The starting design was a 94-residue minibinder that sat with its third and fourth helices against 3-methylmercaptopropionyl-CoA ligase from Alphaproteobacteria. All structures and binding outcomes here were computed predictions, not measurements.

Target sequence, possibly a single domain of the enzyme: MSSIEIEETLYKNTKVLIAAVVARPDDKWGETPCAFIELKKDCKATEKEIIDFCKSHMANFKCPKKIIFQIIPKTSTGKIQKFQLREIVKEL

Starting binder: SLWDELERELDFLFDEALRLRRASPGRKARLRARISASSERYRREFDDPDVREFLPDAFEAAGSILDGNLSEDEAIWWIRKFARAFRRLKRELA

The interface centered on two aromatic residues of the target. Target Trp29 lay against binder Glu53, Phe54, Ala85 and Leu89, while target Phe61 was surrounded by binder Asp57, Glu60, Ala61, Ser64, Trp78 and Phe82. Around them, the binder's acidic side chains formed salt bridges with target Lys28, Lys62 and Lys65. Each design below was built on, and compared with, the best one so far, called the parent.

## Design 1

By the model's reckoning, E53V+D57S+R88L was a far weaker binder than the parent. Binder Glu53 and Asp57 had both paired with target Lys65, and binder Arg88 had hydrogen-bonded to the backbone of target Asp27. The replacements removed those charged groups, but without a reliable pose the loss could not be traced to any one mutation.

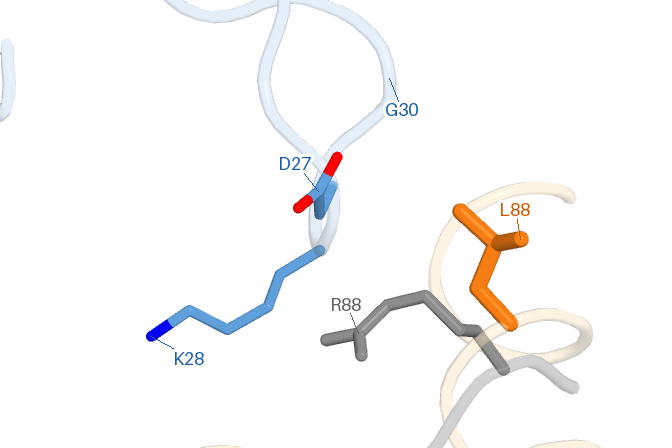
R88L near target Asp27, Lys28 and Gly30, with the old side chain in gray, the new one in orange and target residues in blue. In every panel, a dashed line is a polar contact in that particular model; the description keeps to bonds found in a majority of the models.

## Design 2

With D57S+E60P+A61G swapped in, the binder ended up much weaker in the prediction. All three positions in helix 3 had touched target Phe61, and binder Glu60 had hydrogen-bonded to the backbone of target Asn60 and Phe61. No convincing complex emerged. Proline and glycine side by side probably disrupted the helix just where it met the target.

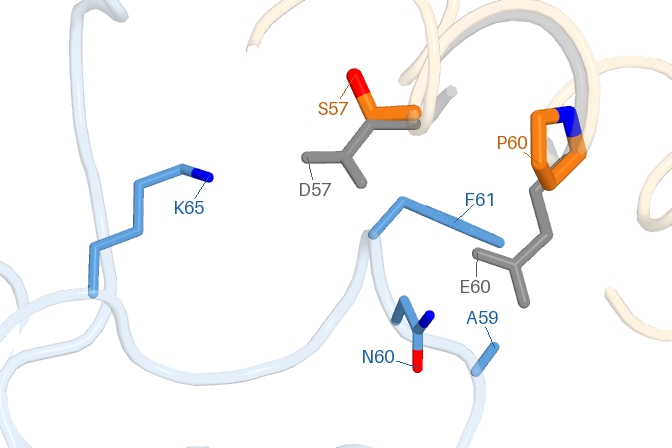
E60P and D57S laid onto the parent's pose, with target Ala59, Asn60, Phe61 and Lys65.

## Design 3

Adding D50E+E53M+K81L was expected to weaken binding, and it left the binder's placement uncertain. Glutamate kept the charge that binder Asp50 had offered target Lys28, but methionine could not pair with target Lys65. Nor could a leucine side chain replace the hydrogen bond from binder Lys81 to the backbone of target Trp29, so lost polar contacts were a plausible cause.

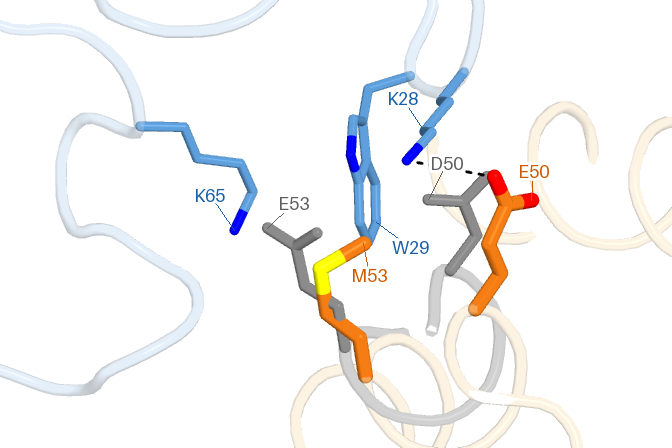
E53M and D50E with target Lys28, Trp29 and Lys65.

## Design 4

For A61V+K81L+A85W, the computed verdict was strongly unfavorable. Binder Ala61 and Ala85 had sat against target Phe61 and Trp29, respectively. A tryptophan at position 85 may have crowded the target's own indole ring, and the hydrogen bond donor at position 81 was gone again. The model found no dependable arrangement in which to check either idea.

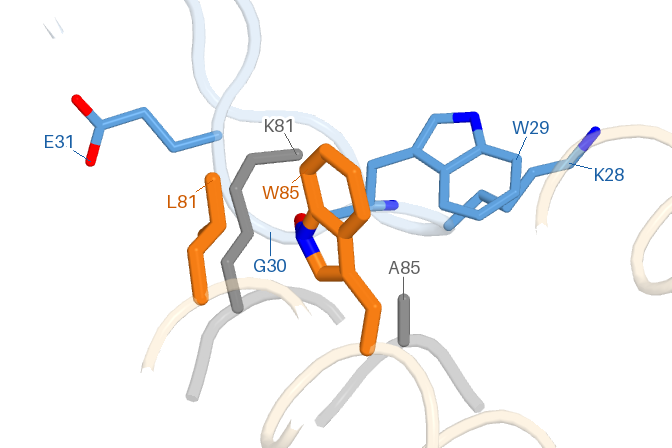
A85W and K81L beside target Lys28, Trp29, Gly30 and Glu31.

## Design 5

The model rated E53K+E60I+K81H far below the parent and could not place it with confidence. Binder position 53 now carried the same charge as its former partner, target Lys65. Isoleucine could not make the side-chain hydrogen bonds of binder Glu60, and histidine had less reach than binder Lys81. Any of these might have contributed.

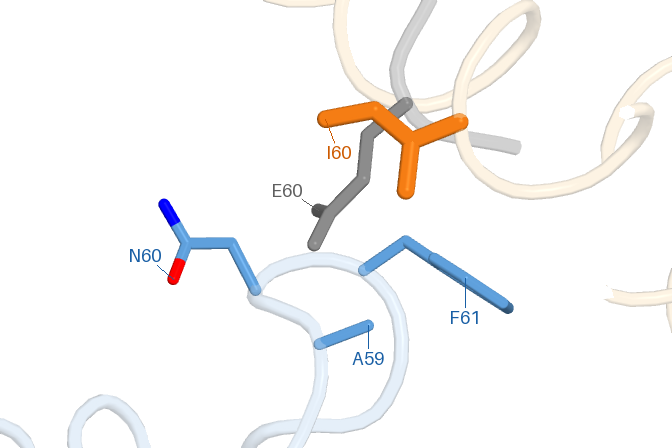
E60I with target Ala59, Asn60 and Phe61.

## Design 6

Swapping in E53R+F54Q+K81L left a much weaker predicted binder with no settled pose. All three original residues had contacted target Trp29, so that site presumably suffered from losing an aromatic neighbor and a hydrogen bond together. Arginine also reversed the charge facing target Lys65.

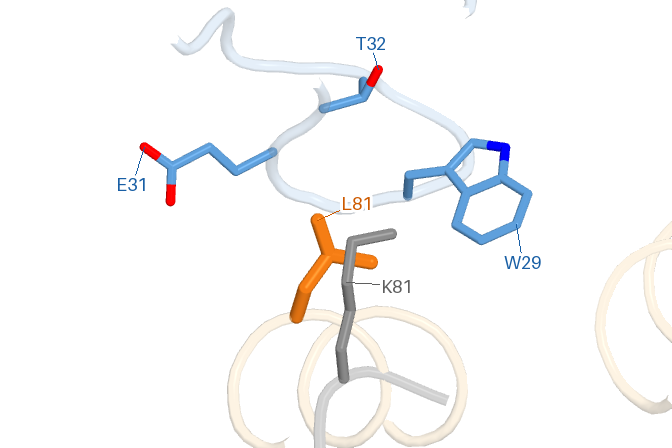
K81L near target Trp29, Glu31 and Thr32.

## Design 7

Introducing D50W+E74D+W78D was predicted to make binding far weaker. Binder Asp50 and Glu74 had paired with target Lys28 and Lys62, respectively, and binder Trp78 had covered target Phe61 and Lys62. The new contacts could not be established, but trading a broad ring for a small carboxylate likely stripped away useful packing, while D50W removed a complementary charge.

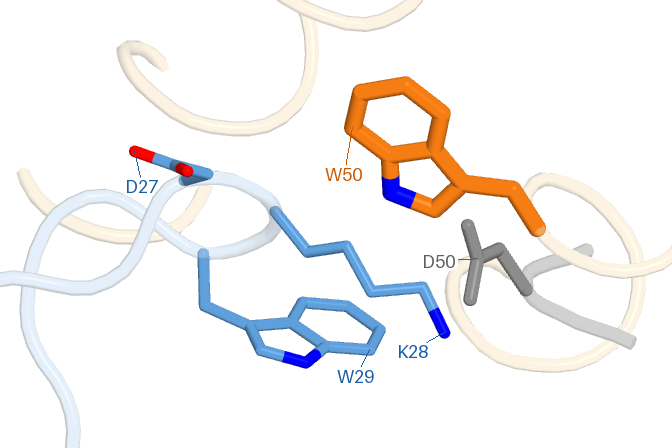
D50W with target Asp27, Lys28 and Trp29.

## Design 8

For E53D+D57A+A61V, the modelled verdict was neutral, and the starting design remained the parent. Binder Asp53 and Ala57 only grazed the target, and the salt bridges to target Lys65 disappeared. Binder Val61 still rested on target Phe61, while binder Phe82 took over from Leu89 against target Trp29. Those salt bridges were apparently dispensable here, or else the new packing offset their loss.

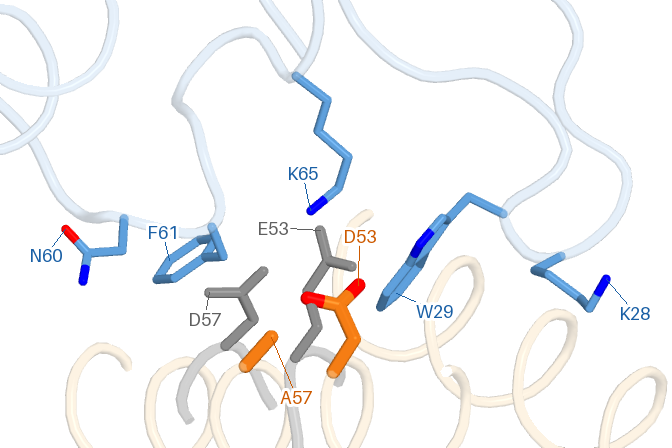
E53D and D57A among target Lys28, Trp29, Asn60, Phe61 and Lys65.

## Design 9

By the model's estimate, S36A+D57L+N69K bound far more strongly, and it became the parent. Binder Asp57 had touched target Phe61 and paired with target Lys65, whereas the leucine reached across target Trp29, Asn60 and Phe61. Target Trp29 also gained packing from binder Phe82 and lost it from binder Glu53 and Leu89.

A hydrophobic side chain probably suited the space between two aromatic rings better than a carboxylate, which is costly to pull out of water. Binder positions 36 and 69 made no lasting target contact before or after, so D57L was the likeliest explanation, although it was never tested alone.

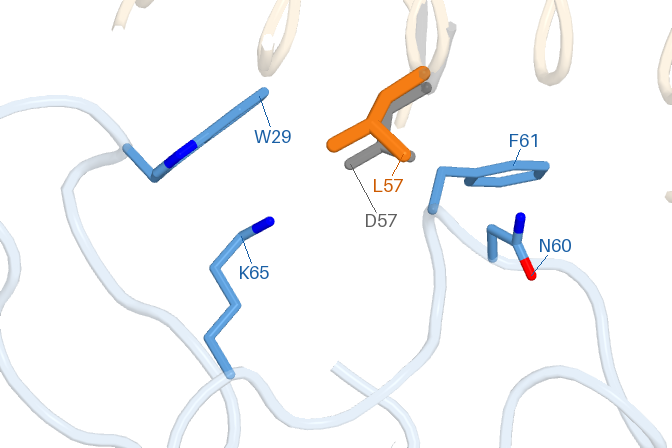
D57L with target Trp29, Asn60, Phe61 and Lys65.

## Design 10

With R30A+D47S+F54Y in place, predicted binding ended up much like the parent's, and the mutations were not kept. Binder Tyr54 lay against target Trp29 as phenylalanine had, suggesting that either ring served. Binder positions 30 and 47 stayed out of the interface.

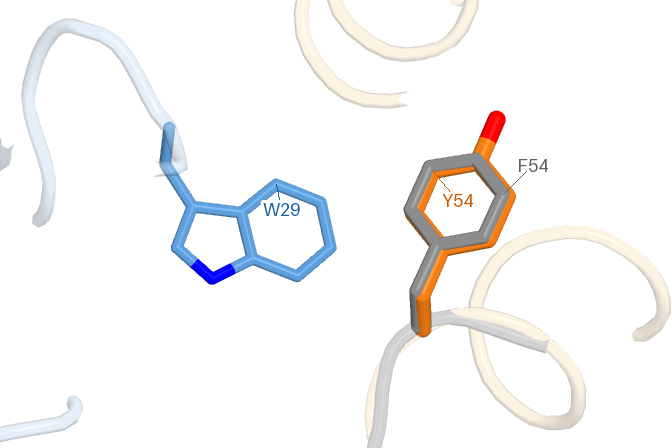
F54Y beside target Trp29.

## Design 11

Adding A33R+W78Q+K81F was expected to weaken binding sharply, and no trustworthy pose resulted. Binder Ala33 had been outside the interface, which pointed suspicion at helix 4. Glutamine offered target Phe61 and Lys62 less surface than binder Trp78 had, and phenylalanine could not reproduce the hydrogen bonds from binder Lys81 to the backbone of target Trp29 and Glu31.

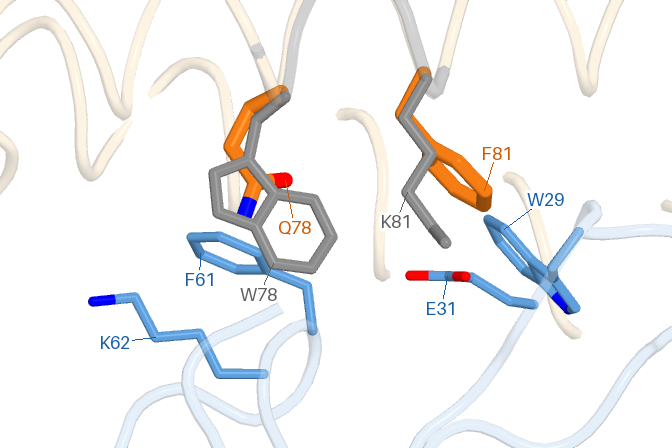
K81F and W78Q laid onto the parent's pose, with target Trp29, Glu31, Phe61 and Lys62.

## Design 12

The model judged R43L+A83K+E92R a stronger binder, making it the new parent. Binder positions 43 and 83 had no consistent target contact in either form, and the new Arg92 merely brushed target Lys28. The contacts did not explain this gain.

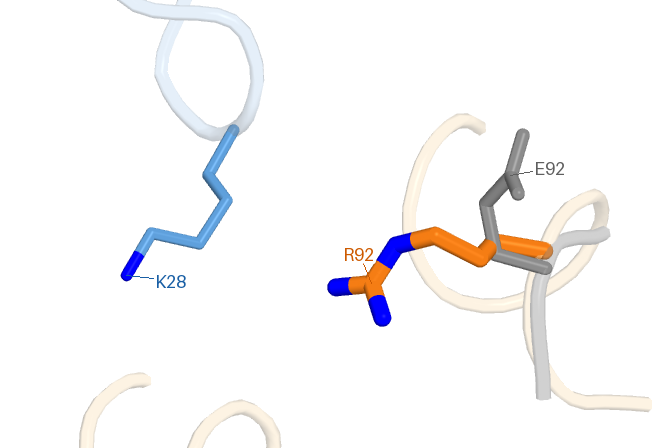
E92R near target Lys28.

## Design 13

After swapping in R30A+R52K+P56A, the binder came out about level with the parent in the prediction, so the parent stayed. None of these positions in helices 2 and 3 engaged the target steadily, before or after. Alanine usually suits a helix better than proline, but no benefit showed in this combination.

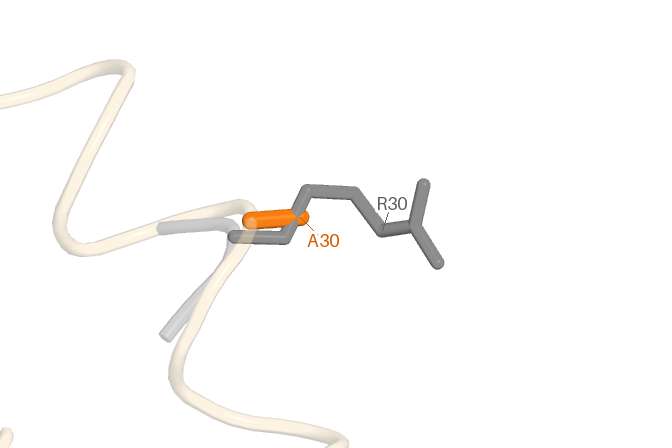
R30A, with no target residue close enough to be drawn.

## Design 14

Putting in D50S+W78F+F82T was predicted to make binding much weaker, with the docking left in doubt. Binder Phe82 had spanned target Trp29 and Phe61, a job for which threonine was probably too small. The design also shrank the ring at binder position 78 and removed an acid facing target Lys28, so the blame could not be assigned.

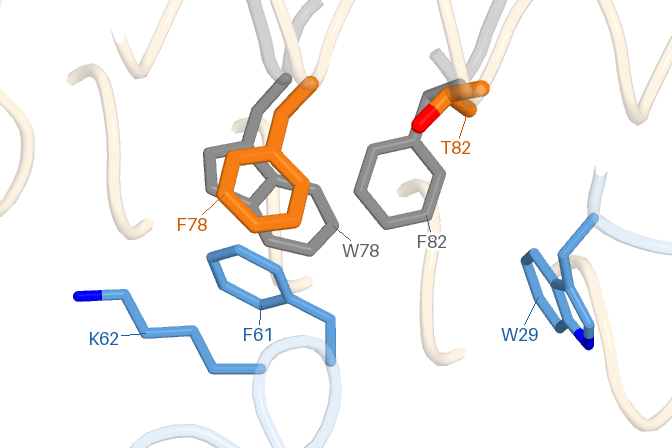
W78F and F82T with target Trp29, Phe61 and Lys62.

## Design 15

For E60Q+R88K+R92D, the predicted verdict was unfavorable. Yet binder Gln60 kept the packing and the hydrogen bonds to the target backbone, and binder Lys88 settled against target Asp27 and Lys28, which arginine had only skimmed in this parent. Binder position 92 lost just a faint contact with target Lys28. The contacts gave no clear reason, though the altered charges at positions 60 and 92 may have mattered.

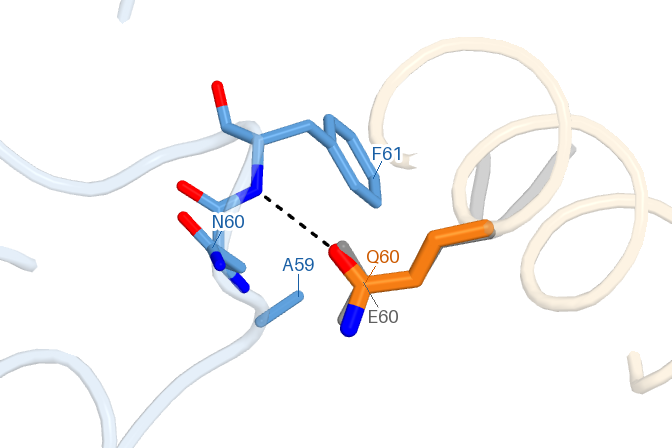
E60Q beside target Ala59, Asn60 and Phe61.

## Design 16

As the model saw it, D50N+E53T+F54E was far weaker than the parent and had no well-defined binding mode. Binder Asp50 and Glu53 had both paired with target Lys28, the latter also with target Lys65. Neutralizing them while replacing the ring beside target Trp29 with a carboxylate likely undermined both charge pairing and packing.

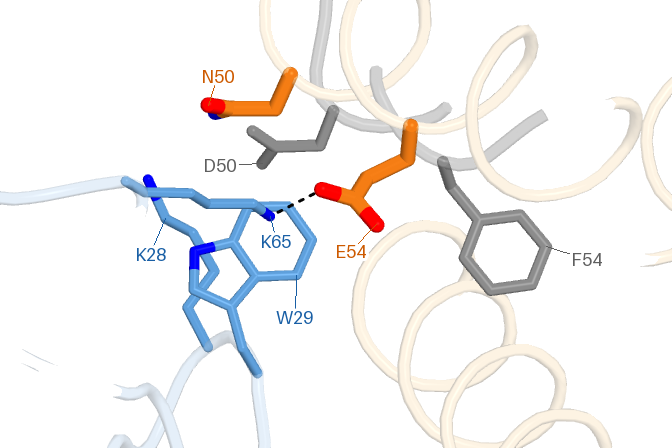
D50N and F54E with target Lys28, Trp29 and Lys65.

## What the predictions favored

The best binder overall was design 12, which carried S36A+R43L+D57L+N69K+A83K+E92R. Its interface was modelled with confidence, and its predicted binding was far stronger than that of the starting design.

Final binder: SLWDELERELDFLFDEALRLRRASPGRKARLRARIAASSERYLREFDDPDVREFLPLAFEAAGSILDGKLSEDEAIWWIRKFKRAFRRLKRRLA

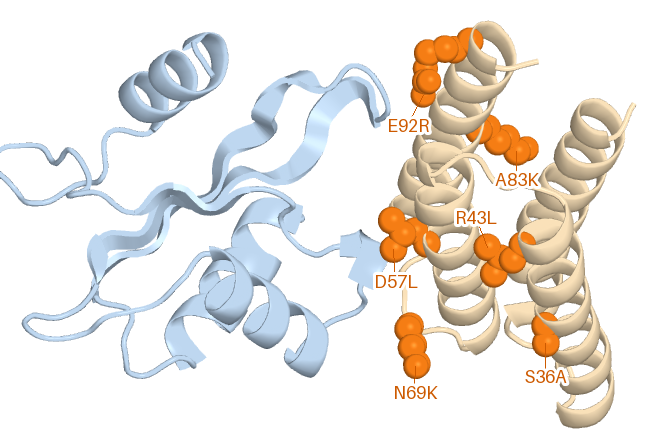
The whole final complex, with the target in pale blue, the binder in pale orange and the side chains that differ from the start as orange spheres.

The predictions favored a continuous hydrophobic surface over target Trp29 and Phe61. On the binder, that meant Leu57 and Phe82 spanning both rings, Trp78 against target Phe61, and an aromatic residue, phenylalanine or tyrosine, at position 54. Small side chains at binder positions 61 and 85 completed the surface, with valine tolerated at 61 in one combination.

Around that core, the preferred designs kept binder Glu60 and Lys81 hydrogen-bonded to the target backbone, and acids at binder positions 50, 53 and 74 facing the target's lysines. Every design that replaced binder Asp50, Glu60, Trp78 or Lys81 was predicted to bind worse, although each also carried other mutations. The salt bridge from binder position 57, by contrast, could be given up.

The predictions argued against putting polar or charged residues in place of the binder's core aromatics, a positive charge at position 53, a bulky ring at 85, or helix breakers at 60 and 61.